Designing a minibinder against a DUF86 domain-containing protein

The surface covered by the binder was formed by two helical stretches of the target and the loop between them. It offered nonpolar side chains and small glycines, bordered by both acidic and basic residues. The target was a DUF86 domain-containing protein from the Patescibacteria group, possibly a single domain of it, and the binder was a helical miniprotein of 64 residues.

Target sequence: MTAAKYTLATHLNHLRQFTKKQKEYQKKVSQKTFLTDEMAQDALLKSLERVLESVITISNMIIAEEDFKKPETKQNAFEILASEKVITKILSKKLEGVAGFRNILIHDYIDLNLKLAYRNAVKSMPVFDEFSKQIARHIKKS

Starting binder sequence: SEEESMSELDREMREVAREAAELAKKIGPKLAKEYLKFVGMMLGASDEQIEEALAELERLIAQQ

Modelled complex:
Amino acid sequence: MTAAKYTLATHLNHLRQFTKKQKEYQKKVSQKTFLTDEMAQDALLKSLERVLESVITISNMIIAEEDFKKPETKQNAFEILASEKVITKILSKKLEGVAGFRNILIHDYIDLNLKLAYRNAVKSMPVFDEFSKQIARHIKKS
Amino acid sequence: SEEESMSELDREMREVAREAAELAKKIGPKLAKEYLKFVGMMLGASDEQIEEALAELERLIAQQ
Repeated sequence: MTAAKYTLATHLNHLRQFTKKQKEYQKKVSQKTFLTDEMAQDALLKSLERVLESVITISNMIIAEEDFKKPETKQNAFEILASEKVITKILSKKLEGVAGFRNILIHDYIDLNLKLAYRNAVKSMPVFDEFSKQIARHIKKS
Repeated sequence: SEEESMSELDREMREVAREAAELAKKIGPKLAKEYLKFVGMMLGASDEQIEEALAELERLIAQQ
């Protein structure tokens, strides 16, 4: 296994860890508790931020390592991965906007609609599981 | 029913557009549009519902 593949595999393991932790928090924290308990809000949203950051980091690492950057393209990272067949186009579309959501969680979530944030956290976990599976396939092929 | 589900999603997407417009004041319109698209996709909104919500977001931003 090359140093680049080892590093990518390590980041994939971290993503799986963070996704597992987020799912554990979702089991412990009901939507009702999340809406009223500031500590639960902080724990769940920080955990989600780590998942989103890992997805972005892995994508950028692959683009850089494979030299996928193309002149004059306005594609986001997930569109680039889809065009290079690292992930499917369907998955790329579901990941559109991850950077925007992560940016909100980093800077200021006081104005965030917490009900929608909780539902988004729950519904996005299968998307990140699928990303992990497709990245694992990429690591094996390369 | 399908009609009730589409009406509920239409209401939710208008709510997301209003939230995104407020967020645009802090993070800019580009990231606010990304937020709207991602949340809409996770809620199961159709492409048409997302485009309508994006148009509403544009109108709300223009009023600022």

All structures and binding outcomes described here were computed, and none was measured. Each variant was built on the best design so far, called the baseline, and compared with it. Replacements always refer to the binder.

The first variant was Lys37Glu. Lys37, in the binder's second helix, lay against the target's Glu96 and formed a salt bridge with it. Swapping in glutamate was predicted to leave a weaker binder. No reliable bound arrangement emerged, but the chemistry suggested a cause, since a pair of opposite charges had become a pair of acids.

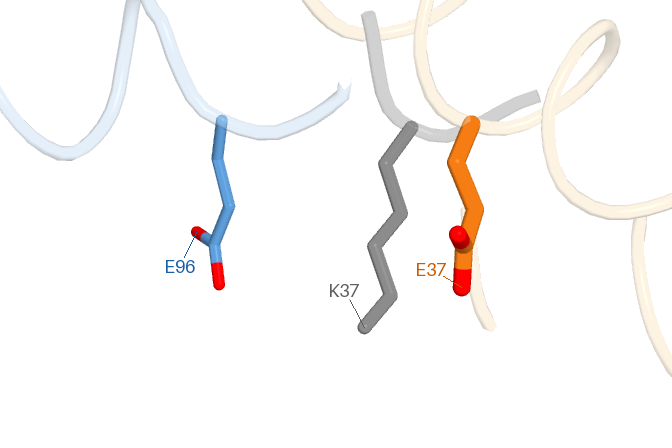
Lys37Glu near the target's Glu96, with the old side chain in gray, the new one in orange and target residues in blue. Throughout, dashed lines are the polar contacts of just the one model drawn; a bond that most other predictions lack is treated as absent in the text.

Glu19Pro altered the first helix, where Glu19 rested on the target's Asn113 and hydrogen bonded to its backbone. With proline in place, the binder appeared in the model to underperform the baseline, and its position on the target was uncertain. Proline cannot make that side-chain hydrogen bond, and its missing amide hydrogen may also have disturbed the helix.

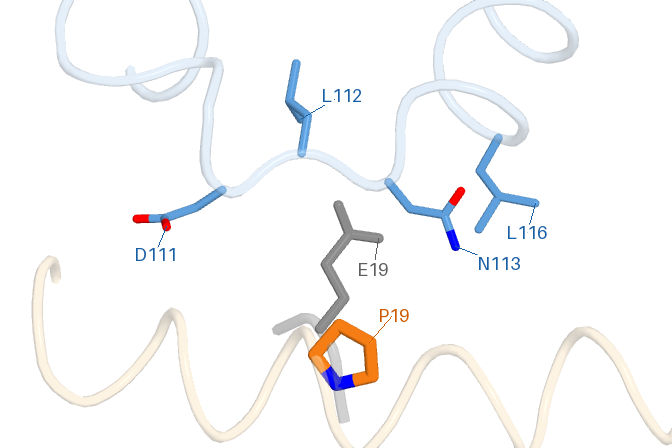
Glu19Pro with the target's Asp111, Leu112, Asn113 and Leu116.

Next came Glu22Lys + Leu23Gln + Leu31Glu. In the first helix, Glu22 had no lasting target contact and Leu23 touched the target's Ile104, while Leu31 in the second helix lay on the target's Gly100 and Asn103. The takeaway was that predicted binding improved, and this variant became the baseline. Lys22 reached the target's Asp111 and hydrogen bonded to its backbone, Gln23 stayed on Ile104, and Glu31 hydrogen bonded to Asn103. The binder's Ile27 and Phe38 also gained contacts. Polar side chains probably suited this polar border, although no single replacement could be given the credit.

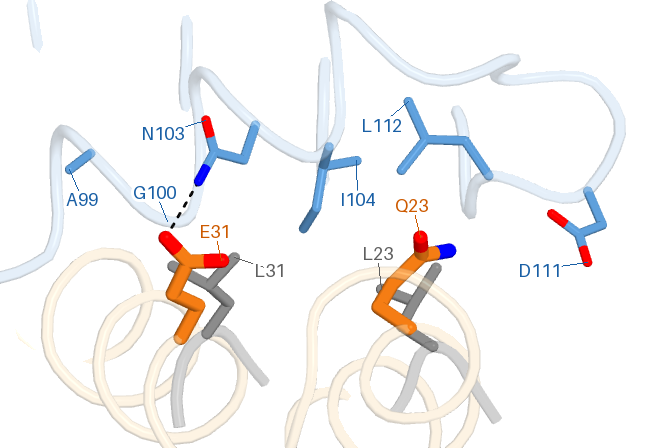
Leu31Glu and Leu23Gln with the target's Gly100, Asn103, Ile104 and Asp111.

Lys37Glu was then tried on the new baseline, where Lys37 still paired with the target's Glu96. For this variant, binding was expected to be weaker than the baseline's. This time the model placed Glu37 close to Glu96, supporting the inference that repulsion had replaced attraction.

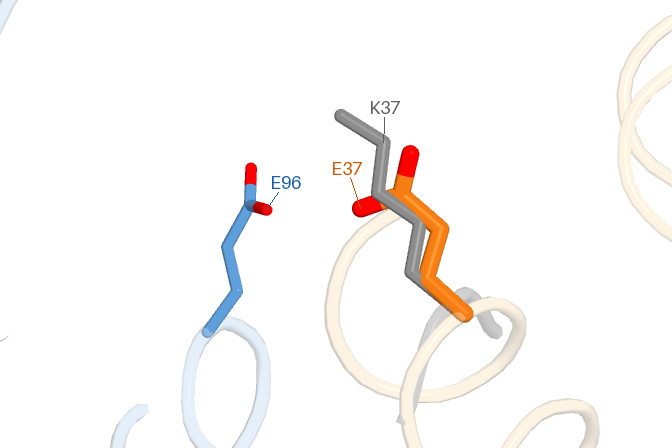
Lys37Glu beside the target's Glu96.

Glu19His replaced the glutamate that contacted the target's Asn113 and its backbone. It yielded a binder predicted to grip the target less firmly. His19 hydrogen bonded to the backbones of both Asp111 and Asn113 and lay against Leu112 and Asn113. Meanwhile the binder's Lys22 traded its backbone hydrogen bond for a salt bridge with Asp111, and Phe38 left the target's Lys94. These contacts did not clearly explain the loss.

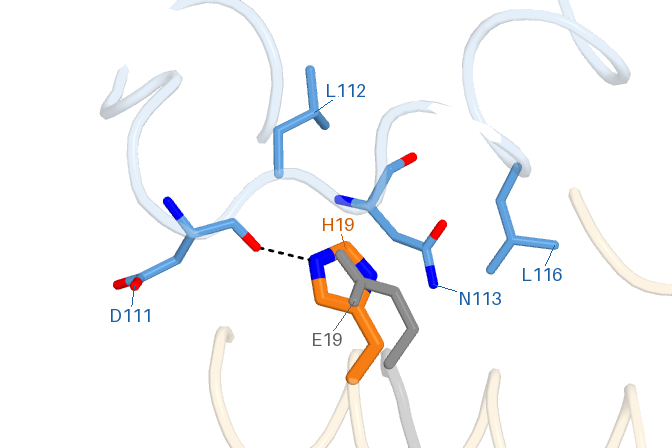
Glu19His with the target's Asp111, Leu112, Asn113 and Leu116.

Glu34Val changed a second-helix residue that lay over the target's Gly97. Against the baseline, it likely lost on predicted binding, and by a wide margin. Val34 still touched Gly97, but the binder's Ile27 and Glu31 lost their contacts with Asn103, and Phe38 lost Ser124. Valine branches close to the backbone and favors helices less than glutamate does, so it may have changed how this helix sat on the target.

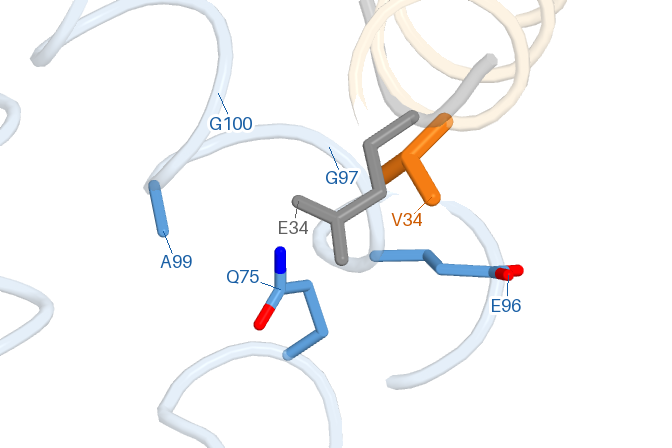
Glu34Val with the target's Glu96, Gly97, Ala99 and Gly100.

Val16Trp enlarged a first-helix residue that touched the target's Leu116. Swapping in tryptophan was predicted to leave a much weaker binder. The complex could not be modelled with confidence. A plausible reading was that the large indole ring did not fit where valine had.

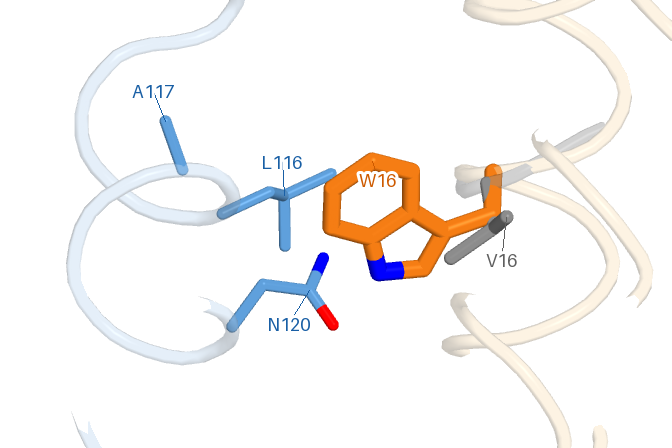
Val16Trp with the target's Leu116, Ala117 and Asn120.

Val16Ile + Glu19Tyr + Glu34Arg combined replacements at residues that touched the target's Leu116, Asn113 and Gly97, respectively. With these in place, the modelled binder appeared to underperform the baseline. Ile16 stayed on Leu116, and Tyr19 kept the hydrogen bond to the Asn113 backbone while also reaching Leu116. Arg34 only grazed Glu96 and Gly97. The binder's Gln23 and Lys26 gained contact with the target's Asp108, but Glu15 lost Asn113 and Lys22 lost Asp111. The loss could not be assigned to any one replacement.

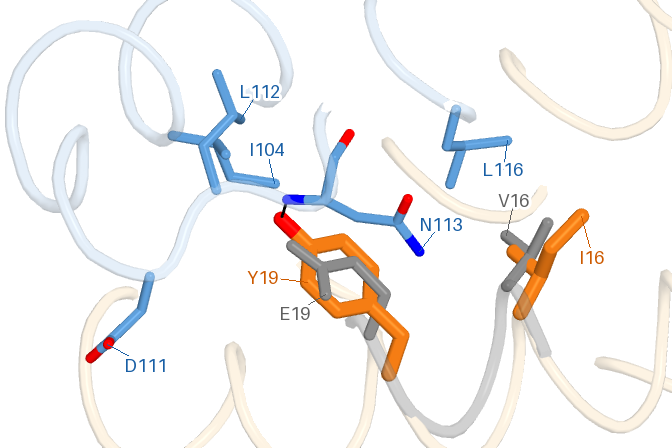
Glu19Tyr and Val16Ile with the target's Asp111, Leu112, Asn113 and Leu116.

Phe38Gly removed a second-helix ring that nestled among the target's Lys94, Gly97, Val98, Phe101, Asn120 and Ser124. Here the takeaway was that computed binding deteriorated. Gly38 made only glancing contact near Lys93, Lys94, Glu96 and Gly97, and the neighboring binder residues Glu34 and Met42 lost contacts too. Glycine presumably left the hollow unfilled and made the helix more flexible.

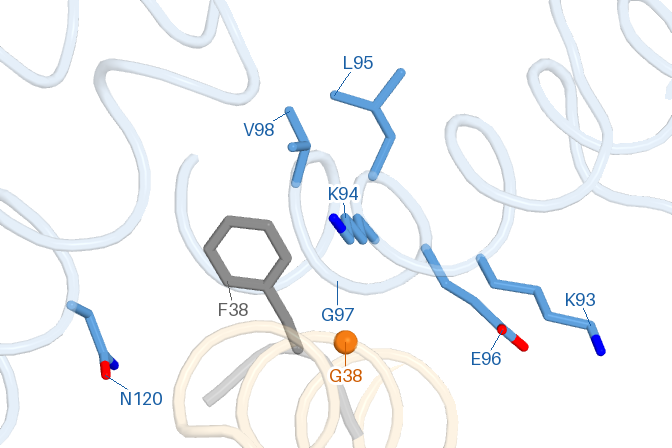
Phe38Gly with the target's Lys94, Gly97, Val98 and Asn120.

Phe38Glu put an acid in place of the same ring, beside the target's Val98 and Phe101. For this variant, binding was expected to be far weaker than the baseline's. No dependable docking was found. Burying a charge against nonpolar side chains is costly, which could explain why glutamate fared even worse than glycine.

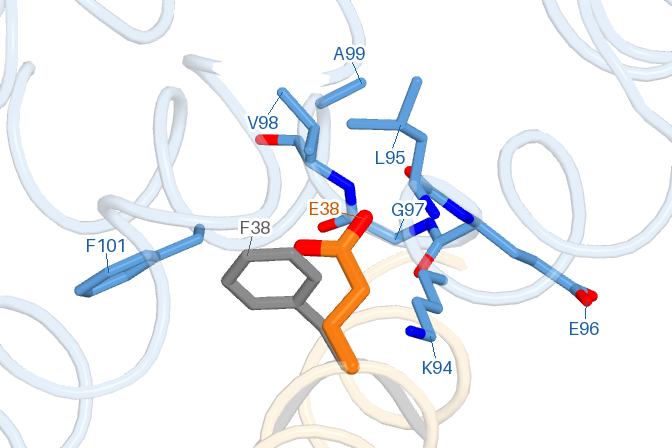
Phe38Glu laid onto the earlier design's pose, with the target's Lys94, Gly97, Val98 and Phe101.

Gln23His changed a first-helix residue resting on the target's Ile104. It yielded a binder predicted to grip about as firmly as the baseline, and it was not carried forward. His23 kept Ile104, reached Asp108 and Asp111, and hydrogen bonded to Asp108. Elsewhere some contacts formed, while Val16 left the target's Leu116 and Lys22 lost its backbone hydrogen bond. Gains and losses may have cancelled.

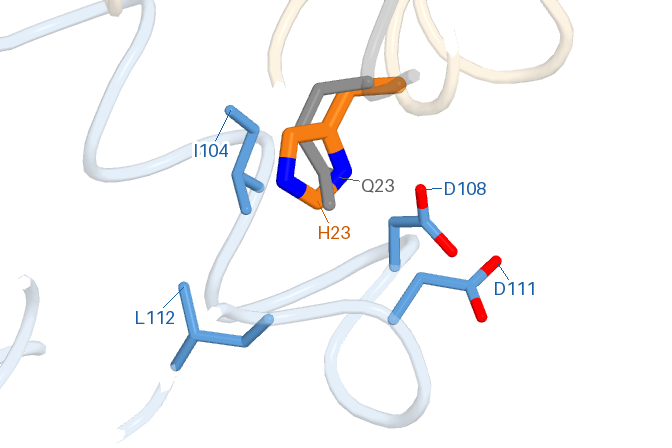
Gln23His with the target's Ile104, Asp108, Asp111 and Leu112.

Tyr35His + Lys37Ser altered the second helix, where Tyr35 covered the target's Phe101 and Ile104 and Lys37 paired with Glu96. Against the baseline, the pair likely lost heavily on predicted binding. The model gave no trustworthy placement for the binder. Histidine offers less nonpolar surface than tyrosine, and serine cannot form a salt bridge, so either or both could have been responsible.

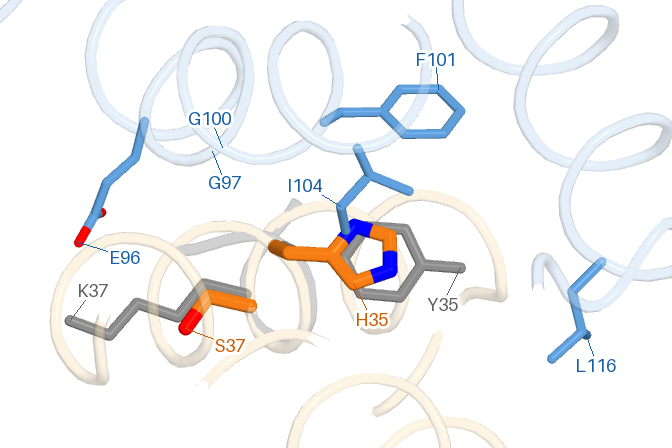
Tyr35His and Lys37Ser with the target's Glu96, Gly100, Phe101 and Ile104.

Ile27Val trimmed a first-helix side chain that touched the target's Asn103 and Ile104. Swapping in valine was predicted to leave a stronger binder, and this became the baseline. Val27 lay on Ile104 and His107. The binder's Glu19 now reached Leu116, Glu34 reached Gly100, and Phe38 reached Phe128. Because these gains were spread across the interface, the smaller side chain may have let the whole binder settle more snugly.

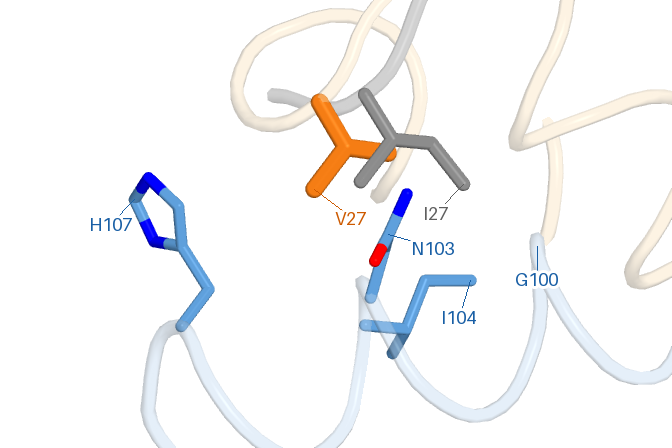
Ile27Val with the target's Gly100, Asn103, Ile104 and His107.

Glu12Asp + Ala17Leu lay in the first helix. Glu12 formed a salt bridge with the target's Arg119, and Ala17 had no persistent contact with the target. With both in place, the binder appeared in the model to outbind the baseline, and it took over that role. Asp12 kept the salt bridge, and Leu17 stayed out of the interface. The binder's Glu31 gained Ile104, while Glu15 and Glu19 lost contacts. The interface offered no clear explanation. Leucine might have steadied the binder's own fold, but neither replacement was tested alone.

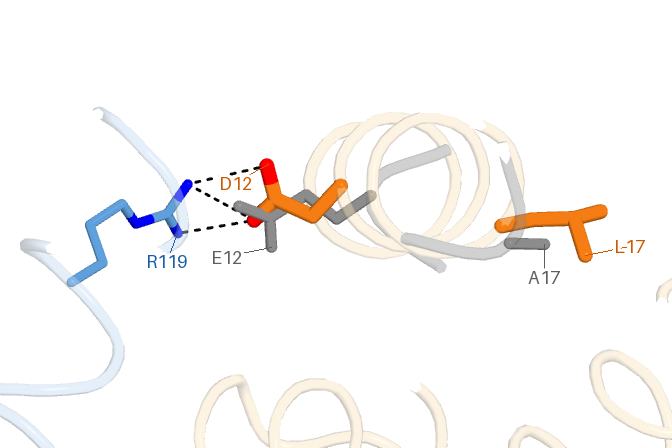
Glu12Asp and Ala17Leu with the target's Arg119.

In Glu15Asp + Glu19Lys, the old Glu15 only brushed the target's Asn113 and Leu116, whereas Glu19 lay on Leu112 and Asn113 and hydrogen bonded to the Asn113 backbone. The takeaway was that predicted binding deteriorated sharply. Asp15 remained just as peripheral, but Lys19 abandoned Asn113 for the backbone of Asp111, and Lys22 lost its own hydrogen bond there. Position 19 seemed the likelier cause, though the paired change could not establish this.

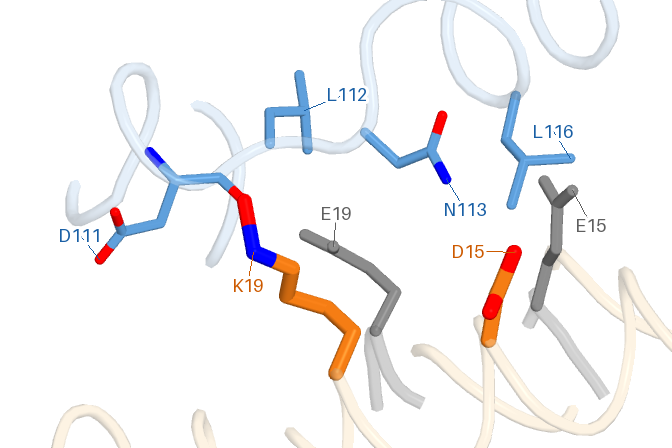
Glu19Lys and Glu15Asp with the target's Asp111, Leu112, Asn113 and Leu116.

Val16Ile + Asp47Glu slightly lengthened two side chains. Val16 touched the target's Leu116, and Asp47 in the third helix formed a salt bridge with the target's Lys93. For this variant, binding was expected to be on par with the baseline's, and the baseline was kept. Both new residues retained their partners, although Phe38 left Phe128 and Met41 left Lys93. Preserving the chemistry at each position was apparently enough.

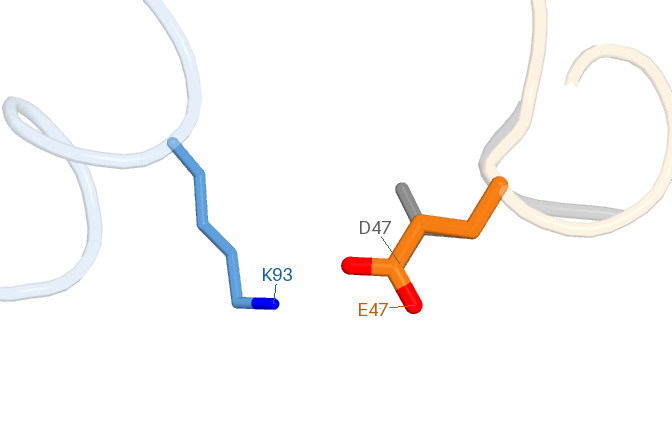
Asp47Glu with the target's Lys93.

Glu19Lys was also tried alone, reversing the charge that sat against the target's Leu112 and Asn113. It yielded a binder predicted to grip far less firmly, so this replacement sufficed for a large loss without Glu15Asp. Lys19 formed salt bridges with Asp108 and Asp111 and hydrogen bonded to the Asp111 backbone, but it left Asn113. The binder's Val16, Lys22 and Lys26 all lost contacts. Lysine may have competed with Lys22 for the same loop, and its new salt bridges evidently did not compensate.

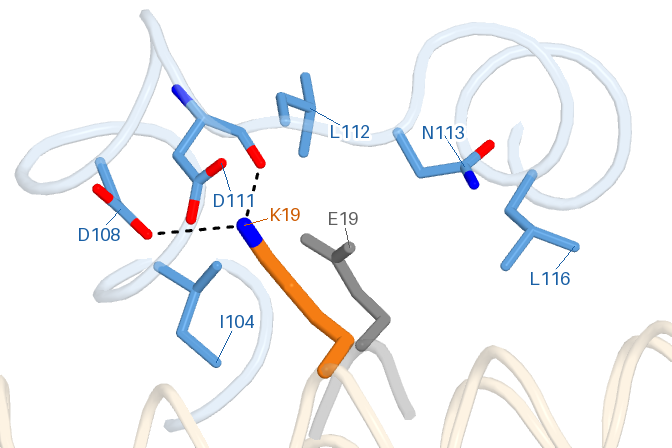
Glu19Lys with the target's Asp108, Asp111, Leu112 and Asn113.

The best design overall carried Glu12Asp + Ala17Leu + Glu22Lys + Leu23Gln + Ile27Val + Leu31Glu. It was predicted to bind far better than the starting design, with a confidently modelled interface.

Final binder sequence: SEEESMSELDRDMREVLREAAKQAKKVGPKEAKEYLKFVGMMLGASDEQIEEALAELERLIAQQ

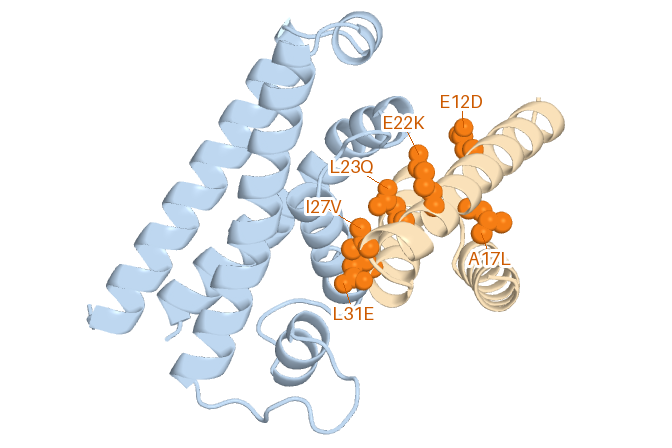
The whole final complex, with the target in pale blue, the binder in pale orange and side chains that differ from the start as orange spheres.

Taken together, the predictions favored a nonpolar center on the binder's second helix. Phe38 filled the hollow at the target's Gly97, Val98 and Phe101, and neither glycine nor an acid could stand in for it. Tyr35 covered Phe101 and Ile104, though it was never changed alone, and the untested Met41 and Met42 extended this surface. On the first helix, modest nonpolar side chains were favored: valine over isoleucine at position 27, and valine or isoleucine at position 16, where tryptophan was best avoided.

Around that center, the predictions favored a positive charge at position 37 facing the target's Glu96, and the best design kept acids at positions 12 and 47 facing Arg119 and Lys93. Glutamate was preferred to every alternative tried at position 19, beside Asn113, and to valine at position 34, over Gly97. Lys22, Gln23 and Glu31 were favored as a group, with histidine tolerated at position 23. The changes to avoid were charge reversal at positions 19 and 37, proline at position 19, and any loss of the central aromatic ring.